The target was the tRNA threonylcarbamoyladenosine biosynthesis protein TsaE from Rhodothermales bacterium.

Target sequence: MSVGVSLEGMLPRETASAEETRSLGARLSAVLPAGAVVALVGDLGAGKTHLVKGLVDGLGGAGDEVSSPTFTIAQEYEADGDLILHVDAYRVDDPREFVEMGLEDSMDAARLVAIEWPEKMGSALPPDAVRVEITHLGGDRRRIRYLP

Starting minibinder: GELYLYLKRPGKAPADVVVRPLGDRLLAVPATAEPAPGRRVRTLMLVPYPPDASLAEIIALVKEAVR

Folding the sequences together gives this model.
């Protein structure tokens, strides 16, 4: 069964809190194969980082350590003997900078890559990246959906 | 030209940081020391800096960014 078919069986899903968004991330990790790249689409504050915390949790890491500080482009997290790569492309002005940073090597080695602001990556985004969108529904409510 | 820094941080594990230029910014790559050999967790940061920054100013910018 392909990743897309598995995701269409789980999404779209509404969540009522950051904790529920995190729990959904943990469940999604179960259908994401090794080496998967997850591209997270959504506005600032939509909950992309909470979904990443869940992905890290579900793979055996400590999701509480996940954050996106101001100048951080990428952060590695240990999960069950592997590394998960979290990329936040918000501050990248030129997609060619990803090559100059050596990010492709980190992406190739990772158990899972989670990318916030994937539209900033241009051709550096793998064409087979799994795209997931998070939208506000008011208050703490969110909708998470797969973008085939 | 790489700069190697060892940063003690209040309330956090110390970090080894490699710093090099990348265009008009600094690429700073902090890695946290781990108890197990060869198991280090890395961060990639792009830190803006003034074109005429002194070494002391570069160190201060990296310390603030890694804080």
């Amino acid at each position: 069964m392909s990743v897309g078919v598995s995701l269409e069986g789980m999404l779209p899903r509404e969540t009522a809190s950051a904790e529920e968004t995190r729990s959904l991330g943990a469940r999604l990790s179960a259908v994401l194969p090794a080496g998967a790249v997850v591209a997270l689409v959504g506005d600032l504050g939509a909950g992309k980082t909470h979904l990443v915390k869940g992905l890290v949790d579900g793979l055996g890491g400590a999701g509480d350590e996940v954050s996106s500080p101001t100048f951080t482009i990428a952060q590695e997290y240990e999960a069950d003997g592997d590394l998960i790569l979290h990329v936040d492309a918000y501050r990248v002005d030129d997609p060619r900078e990803f090559v100059e940073m050596g990010l492709e090597d980190s992406m190739d080695a990772a158990r899972l890559v989670a990318i916030e602001w994937p539209e900033k990556m241009g051709s550096a985004l793998p064409p087979d990246a799994v795209r997931v969108e998070i939208t506000h529904l008011g208050g703490d409510r969110r909708r998470i959906r797969y973008l085939p | 030209g790489e700069l190697y820094l060892y940063l003690k941080r209040p309330g956090k594990a110390p970090a080894d940081v490699v710093v090099r230029p990348l265009g008009d910014r600094l690429l700073a790559v902090p890695a946290t020391a781990e108890p197990a050999p060869g198991r280090r967790v890395r961060t990639l940061m792009l830190v803006p800096y003034p074109p005429d920054a002194s070494l002391a100013e570069i160190i201060a910018l990296v310390k603030e960014a890694v804080r």

All structures here, and every gain or loss in binding, were computed rather than measured.

## Round 1: V41H

Val41, in the binder's fourth strand, packed against target Glu76. For the V41H variant, predicted affinity declined sharply. No reliable bound structure emerged, so the cause was uncertain; a larger, polar ring may fit poorly where compact, strand-favoring valine sat.

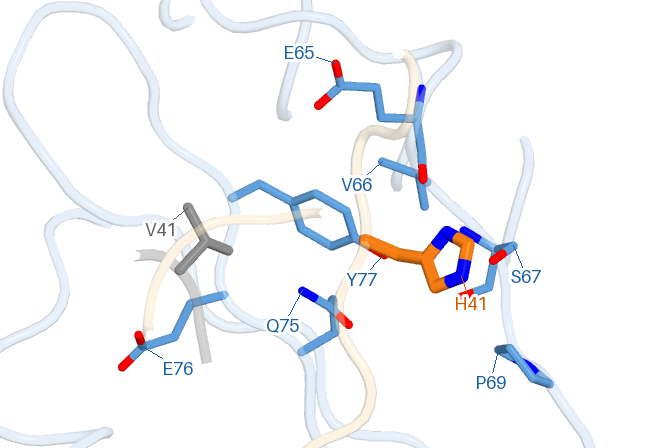
V41H laid onto the earlier pose near target Gln75, Glu76 and Tyr77, with the old side chain gray, the new one orange and target residues blue. Here and below, any dashes link polar atoms that lie close in one sampled model; the text follows the consensus of the predictions, so the two can differ.

## Round 2: R40D and R42L

Binder Arg40, in a loop, only grazed target Glu76. Binder Arg42 paired backbones with Glu76, packed and formed a salt bridge against it, and hydrogen-bonded to target Ser106. The modelled interface was far worse than the baseline's, with no dependable placement. Removing two positive charges and adding a negative one near a glutamate plausibly hurt, though the swaps' effects could not be separated.

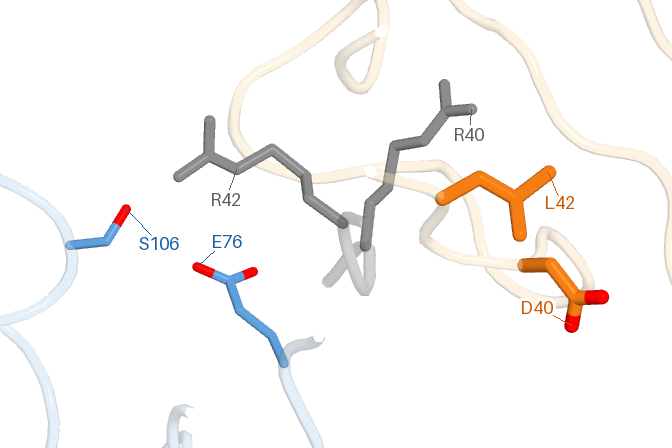
R40D and R42L laid onto the earlier pose beside target Glu76 and Ser106.

## Round 3: L22V and R42E

Leu22, in the binder's second strand, rested on target Glu100, while Arg42 held the salt bridge to target Glu76. Following L22V and R42E, the target was expected to be bound far worse than by the baseline. The pose was unresolved. Repulsion from Glu76 was a likely cause, although the shorter valine may also have cost packing.

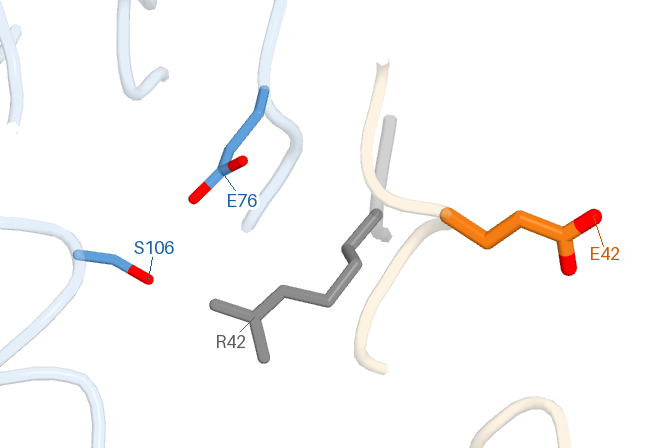
R42E with target Glu76 and Ser106.

## Round 4: R42Q

This swap alone replaced the binder arginine linking target Glu76 and Ser106. Computed affinity fell steeply, and no trustworthy complex formed. Glutamine can hydrogen-bond but is shorter and neutral, suggesting that the position needed arginine's charge, reach or both.

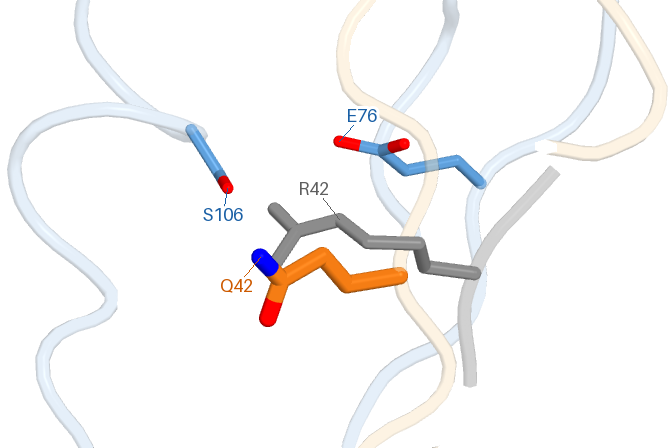
R42Q with target Glu76 and Ser106.

## Round 5: L44I and P48I

Binder Leu44 made backbone hydrogen bonds with target Ile73 and Ala74 and packed on Met101. Further along the same strand, Pro48 lay against target Phe71. The predicted interface was much poorer than the baseline's, and the binder's position was uncertain. Isoleucine's branch near the backbone may have crowded position 44, or proline's ring may have been missed at 48.

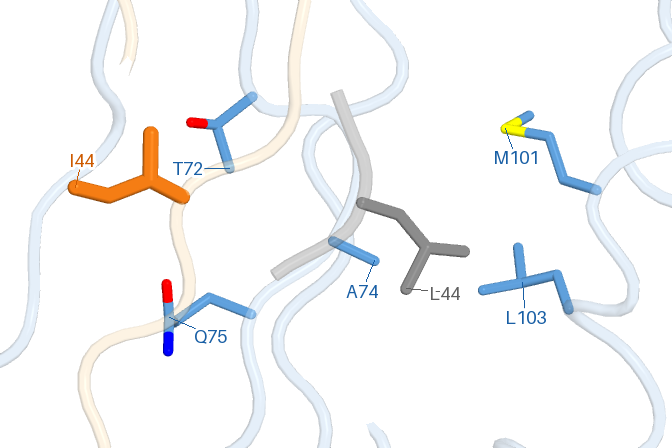
L44I laid onto the earlier pose near target Ala74, Met101 and Leu103.

## Round 6: L27Y

Leu27, in the binder's third strand, packed against Met101 on a target helix. Following L27Y, the target was predicted to be held far more weakly. Without a credible pose, crowding by the larger ring was only a possible explanation.

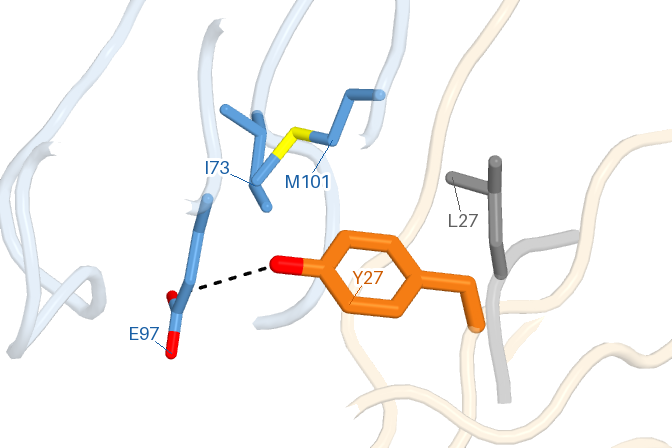
L27Y with target Ile73, Glu97 and Met101.

## Round 7: L27K

Lysine replaced the same binder leucine beside target Met101. Predicted affinity dropped heavily, again without a settled pose. Acidic target residues lay nearby, but a positive charge evidently did not help. Together with tyrosine, this suggested a preference for a medium-sized, nonpolar side chain.

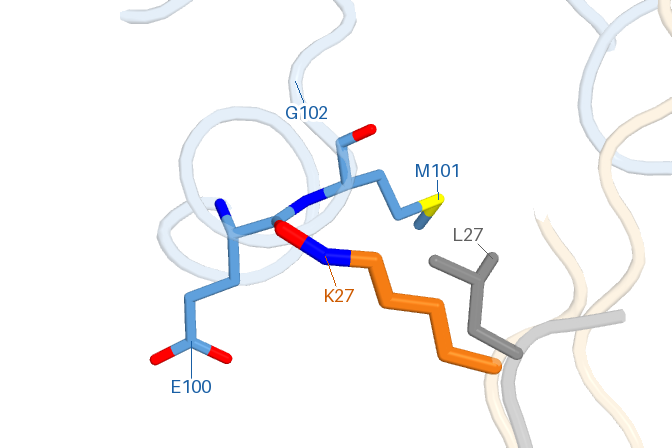
L27K with target Glu100, Met101 and Gly102.

## Round 8: M45S

Met45, in the binder's fourth strand, packed on Phe71 in a target loop. The modelled interface was worse than the baseline's. Serine still touched Phe71, and binder Leu22 gained contact with target Met101, but binder Asp24 came close to the like-charged target Glu97. That repulsion, or serine's thinner cover of the aromatic ring, could explain the loss.

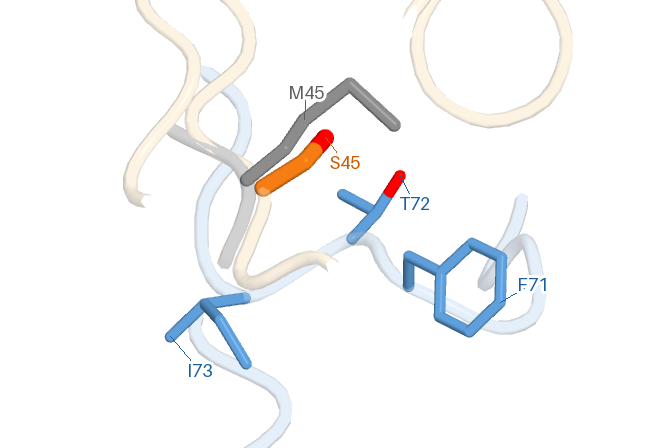
M45S with target Phe71, Thr72 and Ile73.

## Round 9: R20K

Arg20, in the binder's second strand, hydrogen-bonded to the backbone of target Glu100. After R20K, the target was expected to be bound much less well, and no reliable arrangement was found. Since lysine kept the charge, arginine's reach and hydrogen-bonding geometry probably mattered.

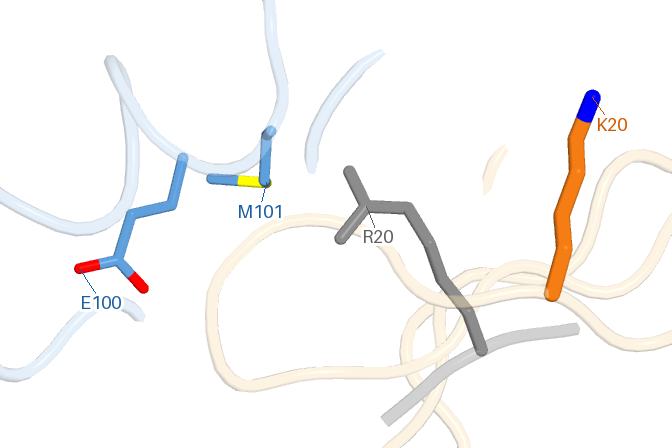
R20K laid onto the earlier pose beside target Glu100 and Met101.

## Round 10: L22F

Binder Leu22 packed only on target Glu100. For the L22F variant, predicted affinity improved, making it the new baseline. Phenylalanine spread across target Glu97, Glu100 and Met101, and its flat ring probably covered the helix more fully. Binder Pro35 and Arg39 also gained packing on target Glu78 and Leu83, respectively, while binder Arg25 lost its salt bridge to target Asp93.

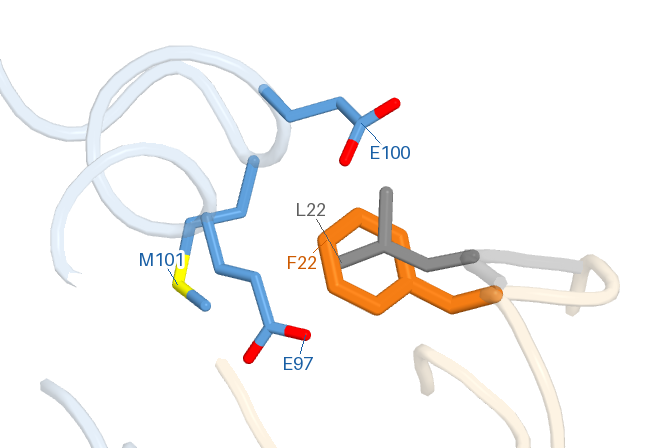
L22F with target Glu97, Glu100 and Met101.

## Round 11: R42D

In the Phe22 baseline, binder Arg42 still engaged target Glu76 and Ser106. With R42D, the computed interface was far worse, and its geometry was unresolved. A short acid facing Glu76 likely turned attraction into repulsion, consistent with every other replacement of this arginine.

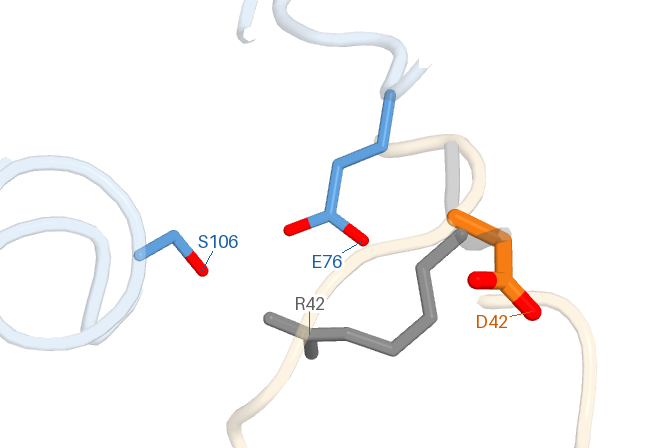
R42D with target Glu76 and Ser106.

## Round 12: P30V and L44Y

Pro30, in the binder's third strand, had no lasting target contact. Binder Leu44 paired with the target strand at Ile73 and Ala74 and touched Met101. Following both swaps, the target was predicted to be bound better, and both entered the baseline.

Tyr44 kept the backbone bonds, packed on target Ala74, Glu76, Met101 and Leu103, and hydrogen-bonded to Glu76. Val30 only brushed Met101. Binder Arg40 gained backbone pairing with target Glu78, although binder Leu27 left Met101 and Arg25 lost its bridge to target Glu97. Tyrosine filling space between the target's strand and helix seemed the likelier contributor, but neither swap was tested alone.

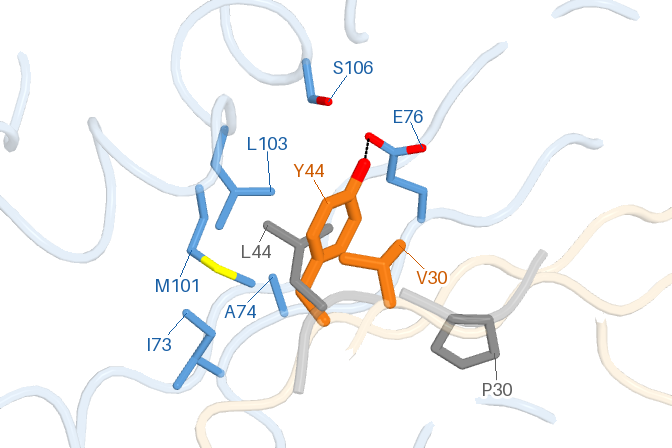
L44Y and P30V with target Ala74, Glu76, Met101 and Leu103.

## Round 13: F22W and P48L

Binder Phe22 covered target Glu97, Glu100 and Met101, and binder Pro48 touched target Phe71. Predicted affinity declined sharply. Trp22 lost Glu100, Leu48 made no persistent contact, and the binder shifted. Its Arg25 regained target Glu97, but the Arg42 salt bridge to target Glu76 and the Arg40 pairing with target Glu78 disappeared. An oversized ring at 22 or the lost proline could have displaced the strand.

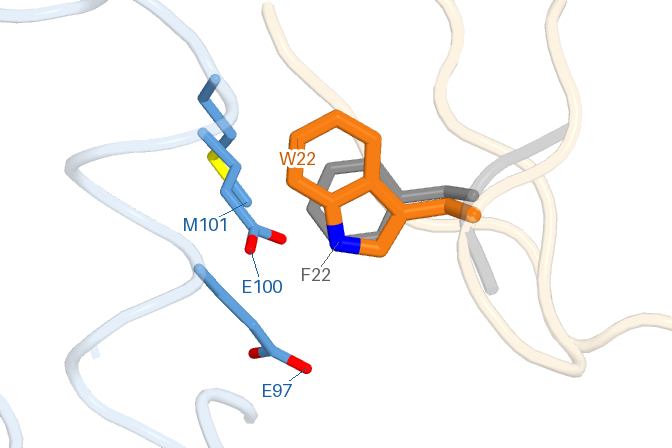
F22W with target Glu97, Glu100 and Met101.

## Round 14: P48D

This time binder Pro48, against target Phe71, was changed alone. The modelled interface was worse than the baseline's. Asp48 formed a salt bridge with target Arg91, and further bridges appeared elsewhere, but its Phe71 contact vanished. Binder Tyr44 and Met45 also lost packing on target Met101 and Thr72, respectively. The added charge pairs apparently did not repay that lost packing.

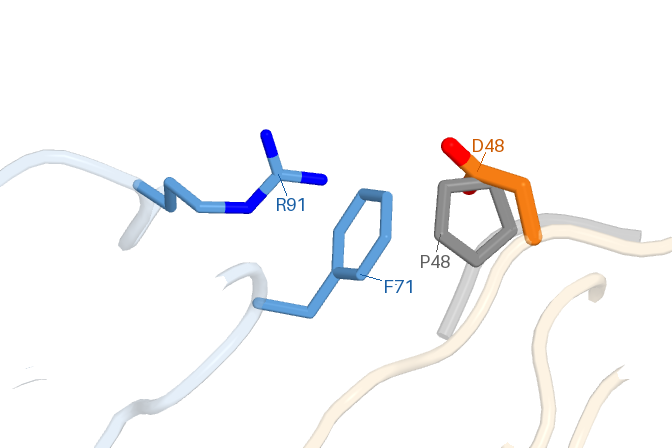
P48D with target Phe71 and Arg91.

## Round 15: Y44W

Binder Tyr44 packed on target Ala74, Glu76, Met101 and Leu103 and hydrogen-bonded to Glu76. Following Y44W, the target was expected to be bound better, and this became the baseline.

Tryptophan gave up that hydrogen bond but kept the backbone pairing and packing, additionally reaching target Leu85 and Ser106. Binder Arg39 gained a salt bridge to target Glu78, while Arg40 lost its pairing there. Filling this largely hydrophobic space seemed to matter more than keeping tyrosine's hydroxyl.

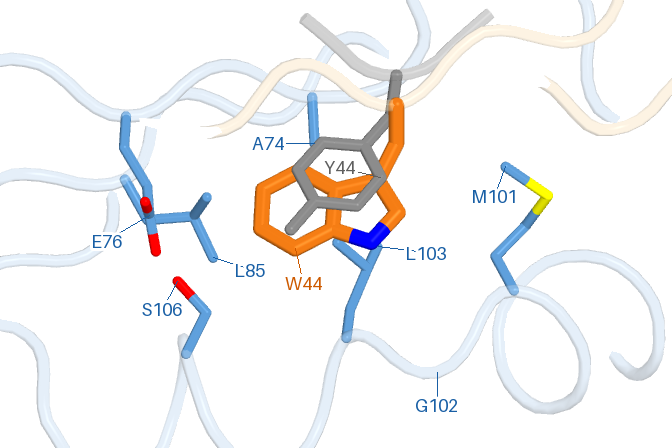
Y44W with target Ala74, Glu76, Leu85, Met101, Leu103 and Ser106.

## Round 16: P48H

Binder Pro48 still rested on target Phe71. For the P48H variant, predicted affinity declined. Histidine found no stable partner, binder Trp44 lost target Leu85, and binder Arg39 lost target Glu78, despite some new contacts elsewhere. As with the other replacements here, proline's compact ring or its restraint on the backbone was probably missed.

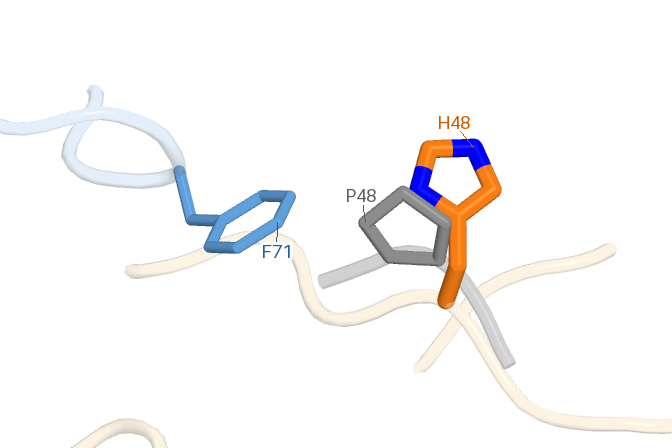
P48H with target Phe71.

## The resulting design

The best design came from round 15 and carried L22F, P30V and L44W relative to the start. It was predicted to bind far better, with a confidently modelled interface.

Final sequence: GELYLYLKRPGKAPADVVVRPFGDRLLAVVATAEPAPGRRVRTWMLVPYPPDASLAEIIALVKEAVR

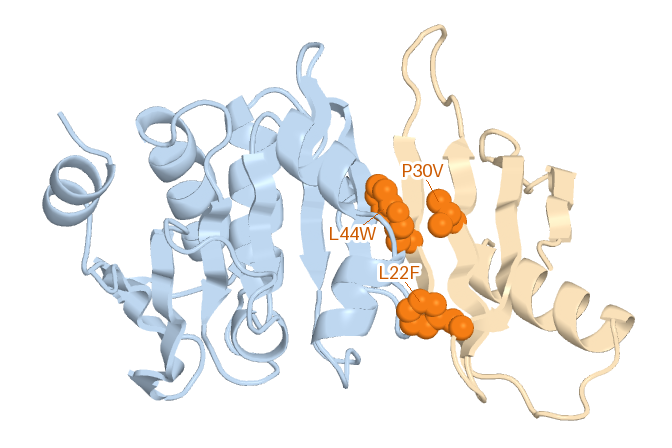
The final complex, with the target pale blue, the binder pale orange and side chains differing from the start as orange spheres.

## What the predictions favored

The predictions favored a binder strand pairing through positions 42, 44 and 46 with the target backbone from Phe71 to Glu76. Position 44 did best with a large aromatic, especially tryptophan, reaching target Leu85, Met101 and Leu103. Phenylalanine suited position 22 against the target helix at Glu97, Glu100 and Met101.

Arginine was preferred at binder position 42 for target Glu76 and at 20 for the backbone of target Glu100. Binder Met45 and Pro48 were worth keeping against target Phe71, as was Val41 against Glu76.

The changes to avoid were neutral or acidic residues at 42, lysine at 20, histidine at 41, tyrosine or lysine at 27, serine at 45, and replacing proline at 48. New salt bridges did not improve predicted binding when they came at the expense of packing.